Q: How does a small helical protein grip a site made of loops, where greasy side chains lie among charged ones and exposed backbone offers hydrogen bonds? The target is a cupin from Flavobacteriaceae, and the binder is a 71-residue minibinder.

Target sequence: MNNYEFENLKAFNISDKLKYVSNTIIVKHILNKKTGNIKALALDYGKVYKPKLTPFSTFVNVIEGKAEIVVEDISTYLQENDSMIIPGHILYTIEANERFKMLSIILKSGYDDLEP

Starting binder: MTEKEKLKEKYLKNVKLLIKKIQNAKDKEEKKYYKDNLETYIYFMAEEMGISYEEAIKILKEEGLYEFFKQ

A: In principle, it has to cover the nonpolar patches while giving partners to any polar groups it buries. All the structures and binding outcomes here are computed, and none comes from an assay.

Q: Each design builds on the best so far, the incumbent. Where does the binder's K10→H/Y11→Q/Y41→T variant stand against the start?

A: Far behind in predicted binding. In the start, K10 and Y11 on helix 1 rest against target H89, while Y41 on helix 2 hydrogen-bonds to it and touches target L53, T54 and H89. The variant cannot be placed reliably. Disturbing so much around one histidine may be the cause, but no single substitution can be blamed.

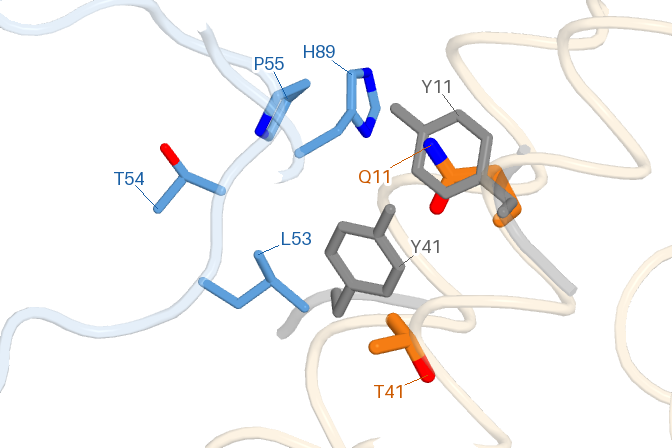
Y41→T and Y11→Q are overlaid on the earlier pose beside target L53, T54, P55 and H89, with old side chains gray, new ones orange and target residues blue. The close-ups each come from a single predicted structure, whose polar contacts are dashed; the text counts only contacts that most of the models share.

Q: Would F44→M, on helix 2, give me a better binder?

A: No, a worse one is predicted. The phenylalanine lies against target T54, P55 and F56, and methionine keeps only P55 and F56. A flat, rigid ring probably suits this proline and phenylalanine surface better than a flexible chain does.

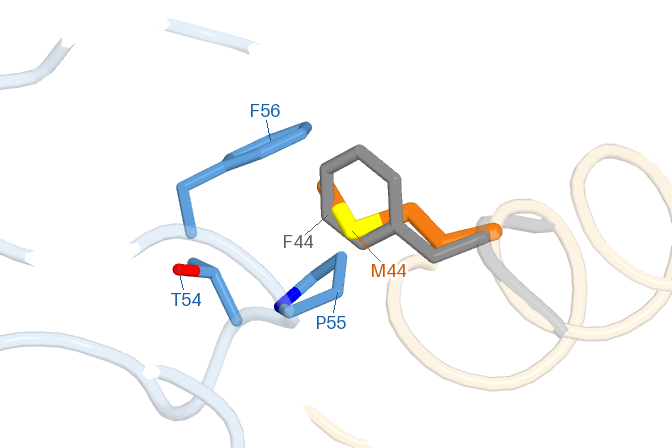
F44→M is shown with target T54, P55 and F56.

Q: Does Y11→T improve or worsen binding?

A: It worsens predicted binding. The short threonine only grazes target H89, where tyrosine packs against it, and a new contact between binder E48 and target P55 does not make up the difference. Position 11 seems to need the ring's reach.

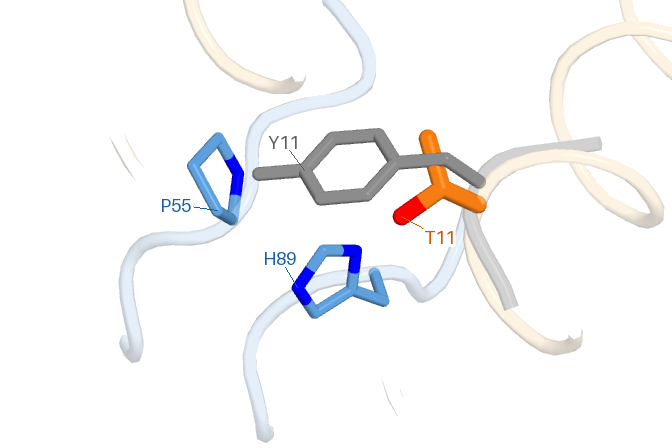
Y11→T is shown with target P55 and H89.

Q: Does F44→Y improve affinity?

A: Yes, predicted affinity improves, and this becomes the incumbent. Tyrosine keeps a ring against target P55 and F56. Like methionine, it gives up target T54, which suggests that the ring matters more than that contact. The contacts do not explain why the added hydroxyl helps.

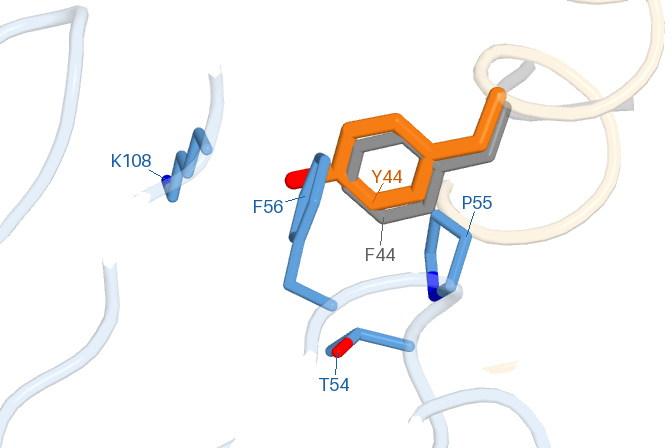
F44→Y is shown with target T54, P55, F56 and K108.

Q: With Y44 carried forward, is V15→I/N37→A/M45→Y a gain, a loss or neutral?

A: A large predicted loss. N37 on helix 2 lies against target K52 and L53 and hydrogen-bonds to the L53 backbone, all of which alanine loses. Binder Y33 also lets go of target K52 and gains a bond to the P51 backbone, while binder Y44 picks up target T54. Binder positions 15 and 45 make no lasting target contact before or after, so losing the amide is the likeliest cause, though it is not isolated.

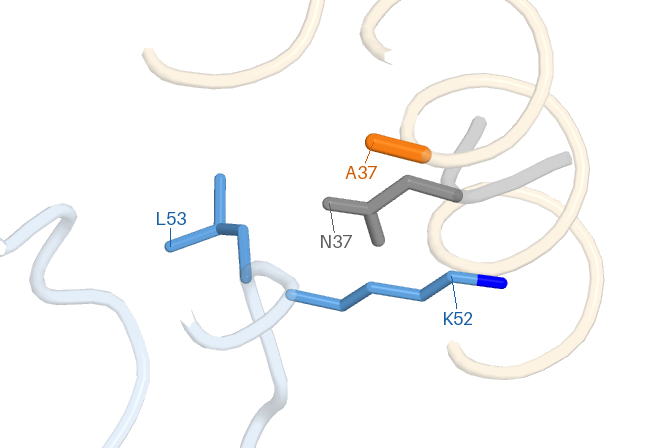
N37→A is shown with target K52 and L53.

Q: Does binding rise after K10→R/K21→R/Y41→R?

A: No, it is predicted to fall steeply, and no dependable bound arrangement emerges. On helix 1, K10 touches target H89 and K21 touches target L91, and arginine preserves their charge. At binder position 41, however, a charged chain replaces the ring nestled among target L53, T54 and H89, plausibly the most disruptive change.

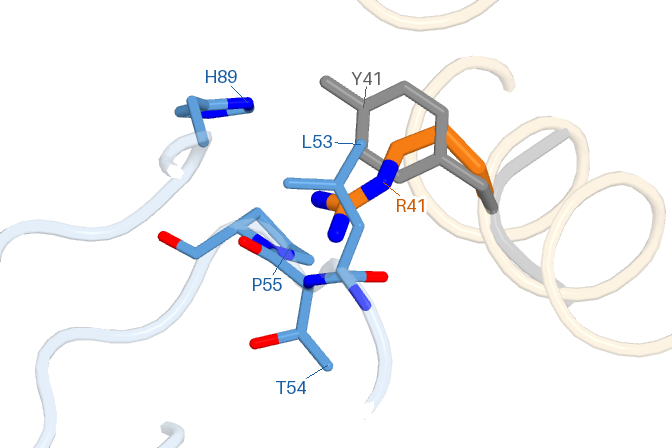
Y41→R is overlaid on the earlier pose beside target L53, T54, P55 and H89.

Q: Where does Y11→H/N37→V/Y41→S stand against the incumbent?

A: Far behind in the predictions, with its placement on the target uncertain. Valine's side chain cannot reproduce the hydrogen bond from binder N37 to the target L53 backbone, and both tyrosines touching target H89 become smaller. Any of these could contribute.

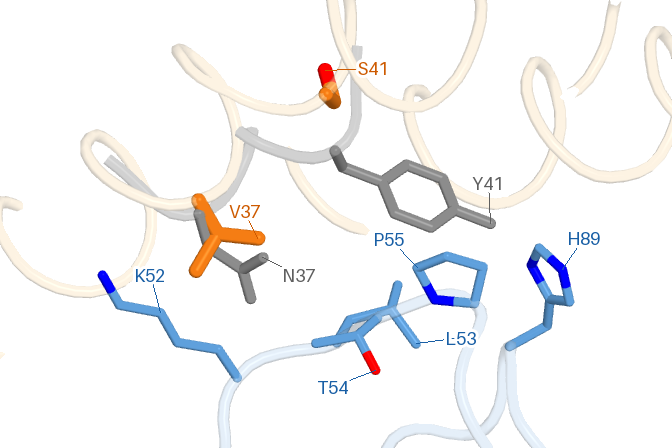
N37→V and Y41→S are overlaid on the earlier pose beside target K52, L53, T54, P55 and H89.

Q: Would V15→A, on helix 1, give me a better binder?

A: No, an equivalent one is expected. Neither side chain stays in contact with the target, which may be why trimming it matters little. The incumbent keeps V15.

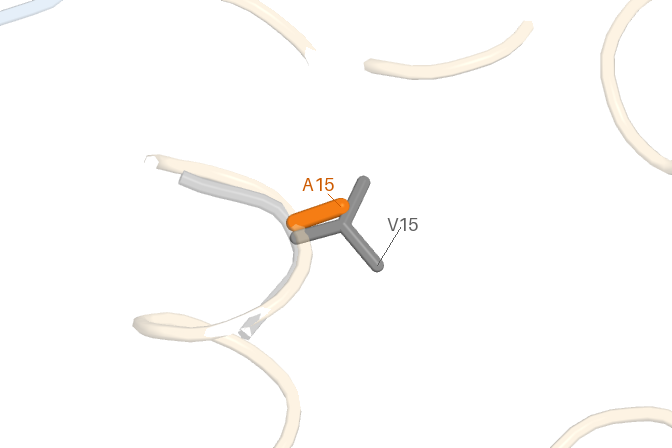
V15→A is shown, with no target residue close enough to draw.

Q: Does K32→Q/T40→E/E48→H, all on helix 2, improve or worsen binding?

A: It improves predicted binding, and all three join Y44 in the incumbent. Binder T40 has no steady partner on the target, whereas the longer, negative E40 forms a salt bridge with target K52. Binder E48 only brushes target P55 and H89, whereas H48 rests against the ring of target Y111. Position 32 stays out of contact. Elsewhere, binder Y41 gains target P55, and binder E30 loses its salt bridge to target K50. E40 and H48 are both plausible contributors, but their effects cannot be separated.

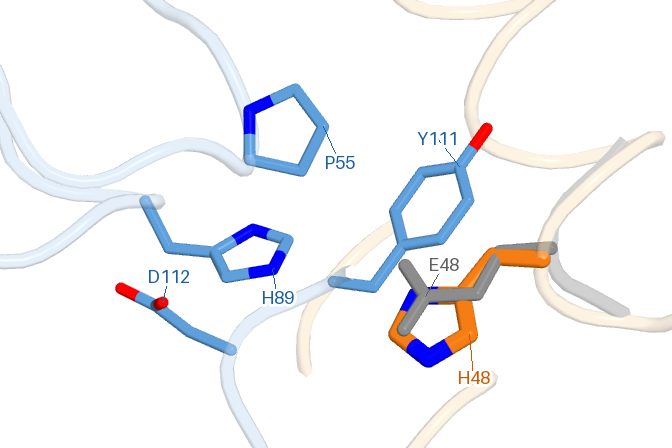
E48→H is shown with target P55, H89, Y111 and D112.

Q: Does K10→R alone improve affinity?

A: No, computed affinity is steady, and K10 stays. In this incumbent, the lysine touches target H89 and hydrogen-bonds to the backbone of target L114. Arginine keeps only the H89 contact, so that bond appears dispensable.

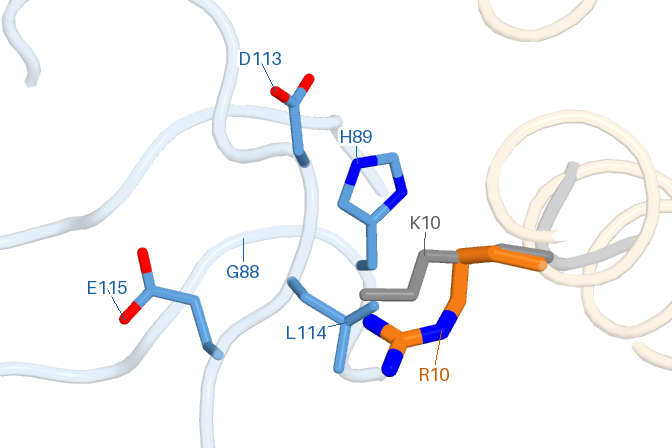
K10→R is shown with target G88, H89, D113, L114 and E115.

Q: Is M49→L, on helix 2, a gain, a loss or neutral?

A: Neutral, by prediction. One nonpolar side chain replaces another, and neither engages the target consistently. The incumbent retains M49.

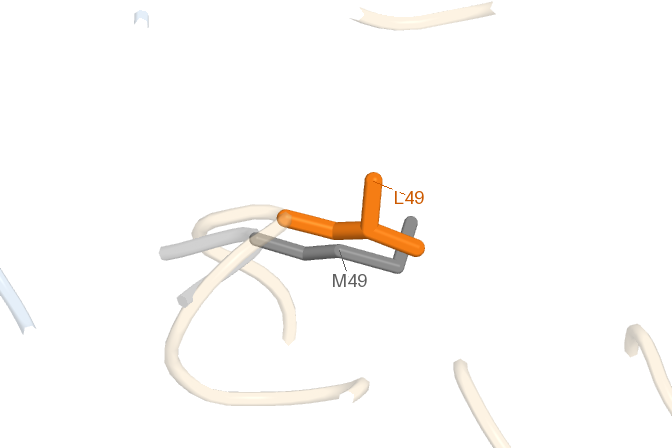
M49→L is shown, with no target residue near enough to include.

Q: Does binding rise after N14→M/L18→W/Y44→D?

A: No, modelled binding falls sharply, and the complex has no trustworthy geometry. In the incumbent, N14 and L18 on helix 1 both touch target L53, and N14 hydrogen-bonds to the target H89 backbone. Methionine lacks that amide, and tryptophan may crowd L53. Aspartate puts a charge where binder Y44 covers target P55, F56 and Y111. Each is a possible culprit.

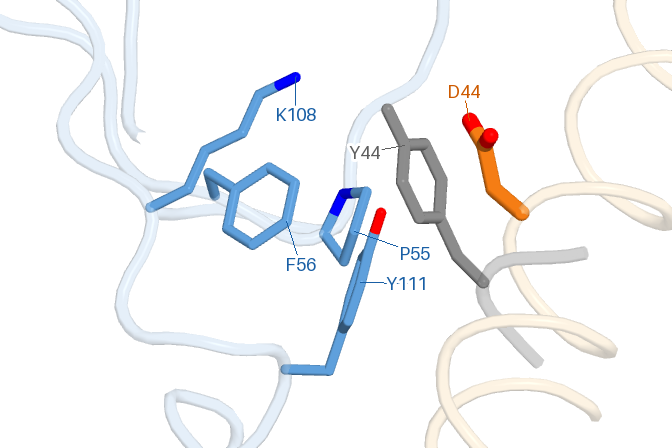
Y44→D is shown with target P55, F56, K108 and Y111.

Q: Where does L17→I, on helix 1, stand?

A: Level with the incumbent in predicted binding, so L17 remains. Leucine sits against target L91, while isoleucine, branching nearer the backbone, scarcely reaches it. This contact can apparently loosen at little cost.

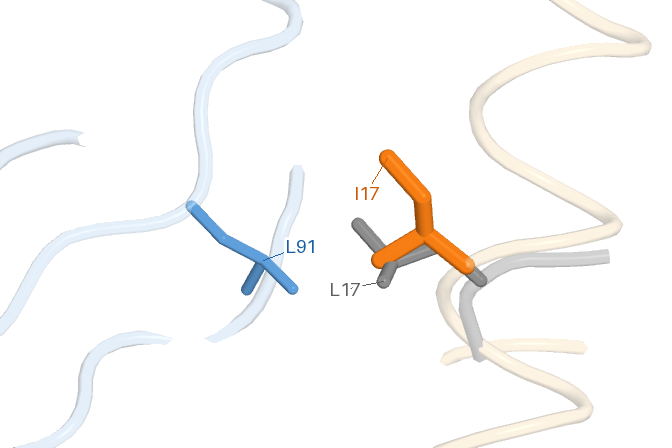
L17→I is shown with target L91.

Q: Would K10→Q/Y11→R/Y41→F give me a better binder?

A: No, a much worse one is predicted. Binder Q10 still touches target H89, but R11 does not. Binder F41 keeps target L53, T54 and P55, yet without the hydroxyl it neither bonds to nor touches H89. Binder N14 switches its hydrogen bond from that histidine's backbone to its side chain and packs there, and binder E47 loses its hydrogen bond and packing with target Y111. A weakened grip around H89 is a reasonable inference, though the hydroxyl's share is unknown.

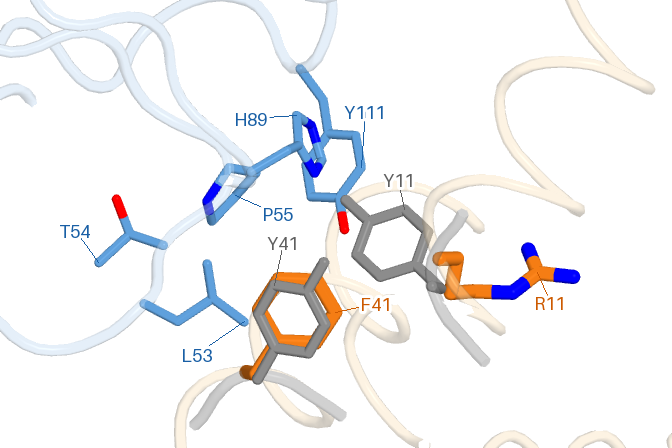
Y41→F and Y11→R are shown with target L53, T54, P55, H89 and Y111.

Q: Does K10→F/Y11→I/K21→R improve or worsen binding?

A: It greatly worsens predicted binding. Binder F10 keeps target H89 but loses the bond to the target L114 backbone, I11 loses H89 altogether, and R21 still meets target L91. Binder M45 now touches target H89 and the binder's Y44 backbone bonds to target Y111, while binder E47 stops packing there. Given the result for Y11→T alone, removing that tyrosine probably accounts for part of the drop.

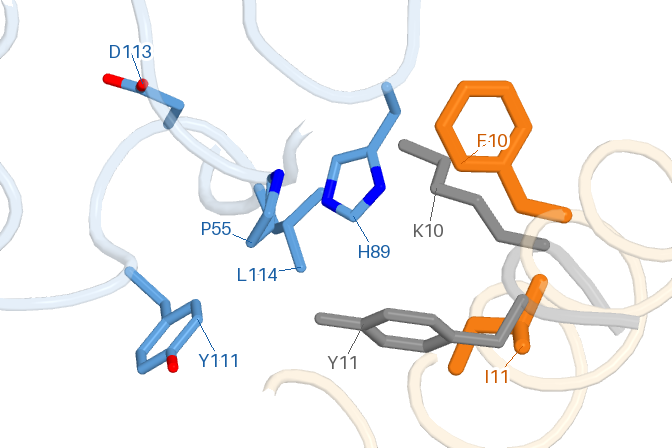
K10→F and Y11→I are shown with target P55, H89, Y111, D113 and L114.

Q: Does binding rise after K10→R/Y33→F/I42→V?

A: No, it is predicted to stay flat, and the incumbent is unchanged. Binder R10 touches target H89 and L114, with its hydrogen bond now going to the target D113 backbone. On helix 2, F33 still lies against target K52 but loses the tyrosine's bonds to the K50 and K52 backbone. Binder position 42 has no lasting target contact either way. The Y33 hydroxyl seems expendable, unless the other substitutions compensate.

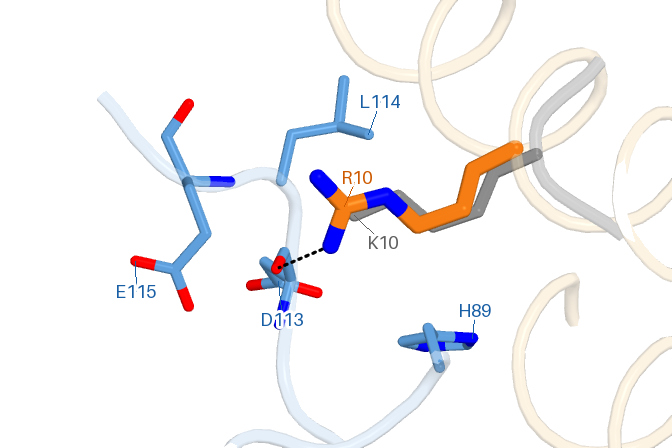
K10→R is shown with target H89, D113, L114 and E115.

Q: Which design is best overall?

A: The one carrying K32→Q/T40→E/F44→Y/E48→H. It is predicted to bind far better than the start, and its interface is modelled with confidence.

Final binder: MTEKEKLKEKYLKNVKLLIKKIQNAKDKEEKQYYKDNLEEYIYYMAEHMGISYEEAIKILKEEGLYEFFKQ

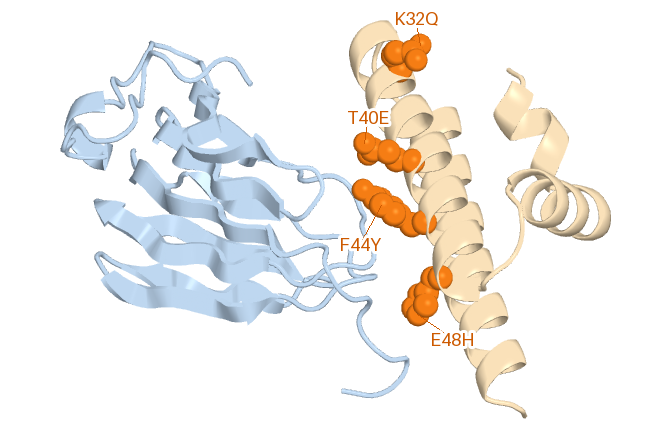
The final complex is shown with the target pale blue, the binder pale orange and side chains that differ from the start as orange spheres.

Q: What does this target want from a binder?

A: The predictions favor rings against its loops, supported by well-placed polar groups. On the binder, that means tyrosines at 11 and 41 around target H89, and an aromatic at 44 over target P55 and F56, with tyrosine the best of those tried. They also favor keeping binder N14 and N37, whose amides bond to the backbone of target H89 and L53, and binder L18 beside that leucine. A glutamate at 40 facing target K52 and a histidine at 48 against target Y111 belong to a favorable combination. Among these positions, only 11 and 44 are supported by single substitutions, and the rest are inferred from grouped ones.

Modest changes appear tolerated at binder positions 10, 15, 17, 33, 42 and 49. The predictions argue against replacing the rings at 11 and 44 with nonaromatic side chains, and against combinations that remove Y41 or either asparagine, or that put a charge at 41 or 44.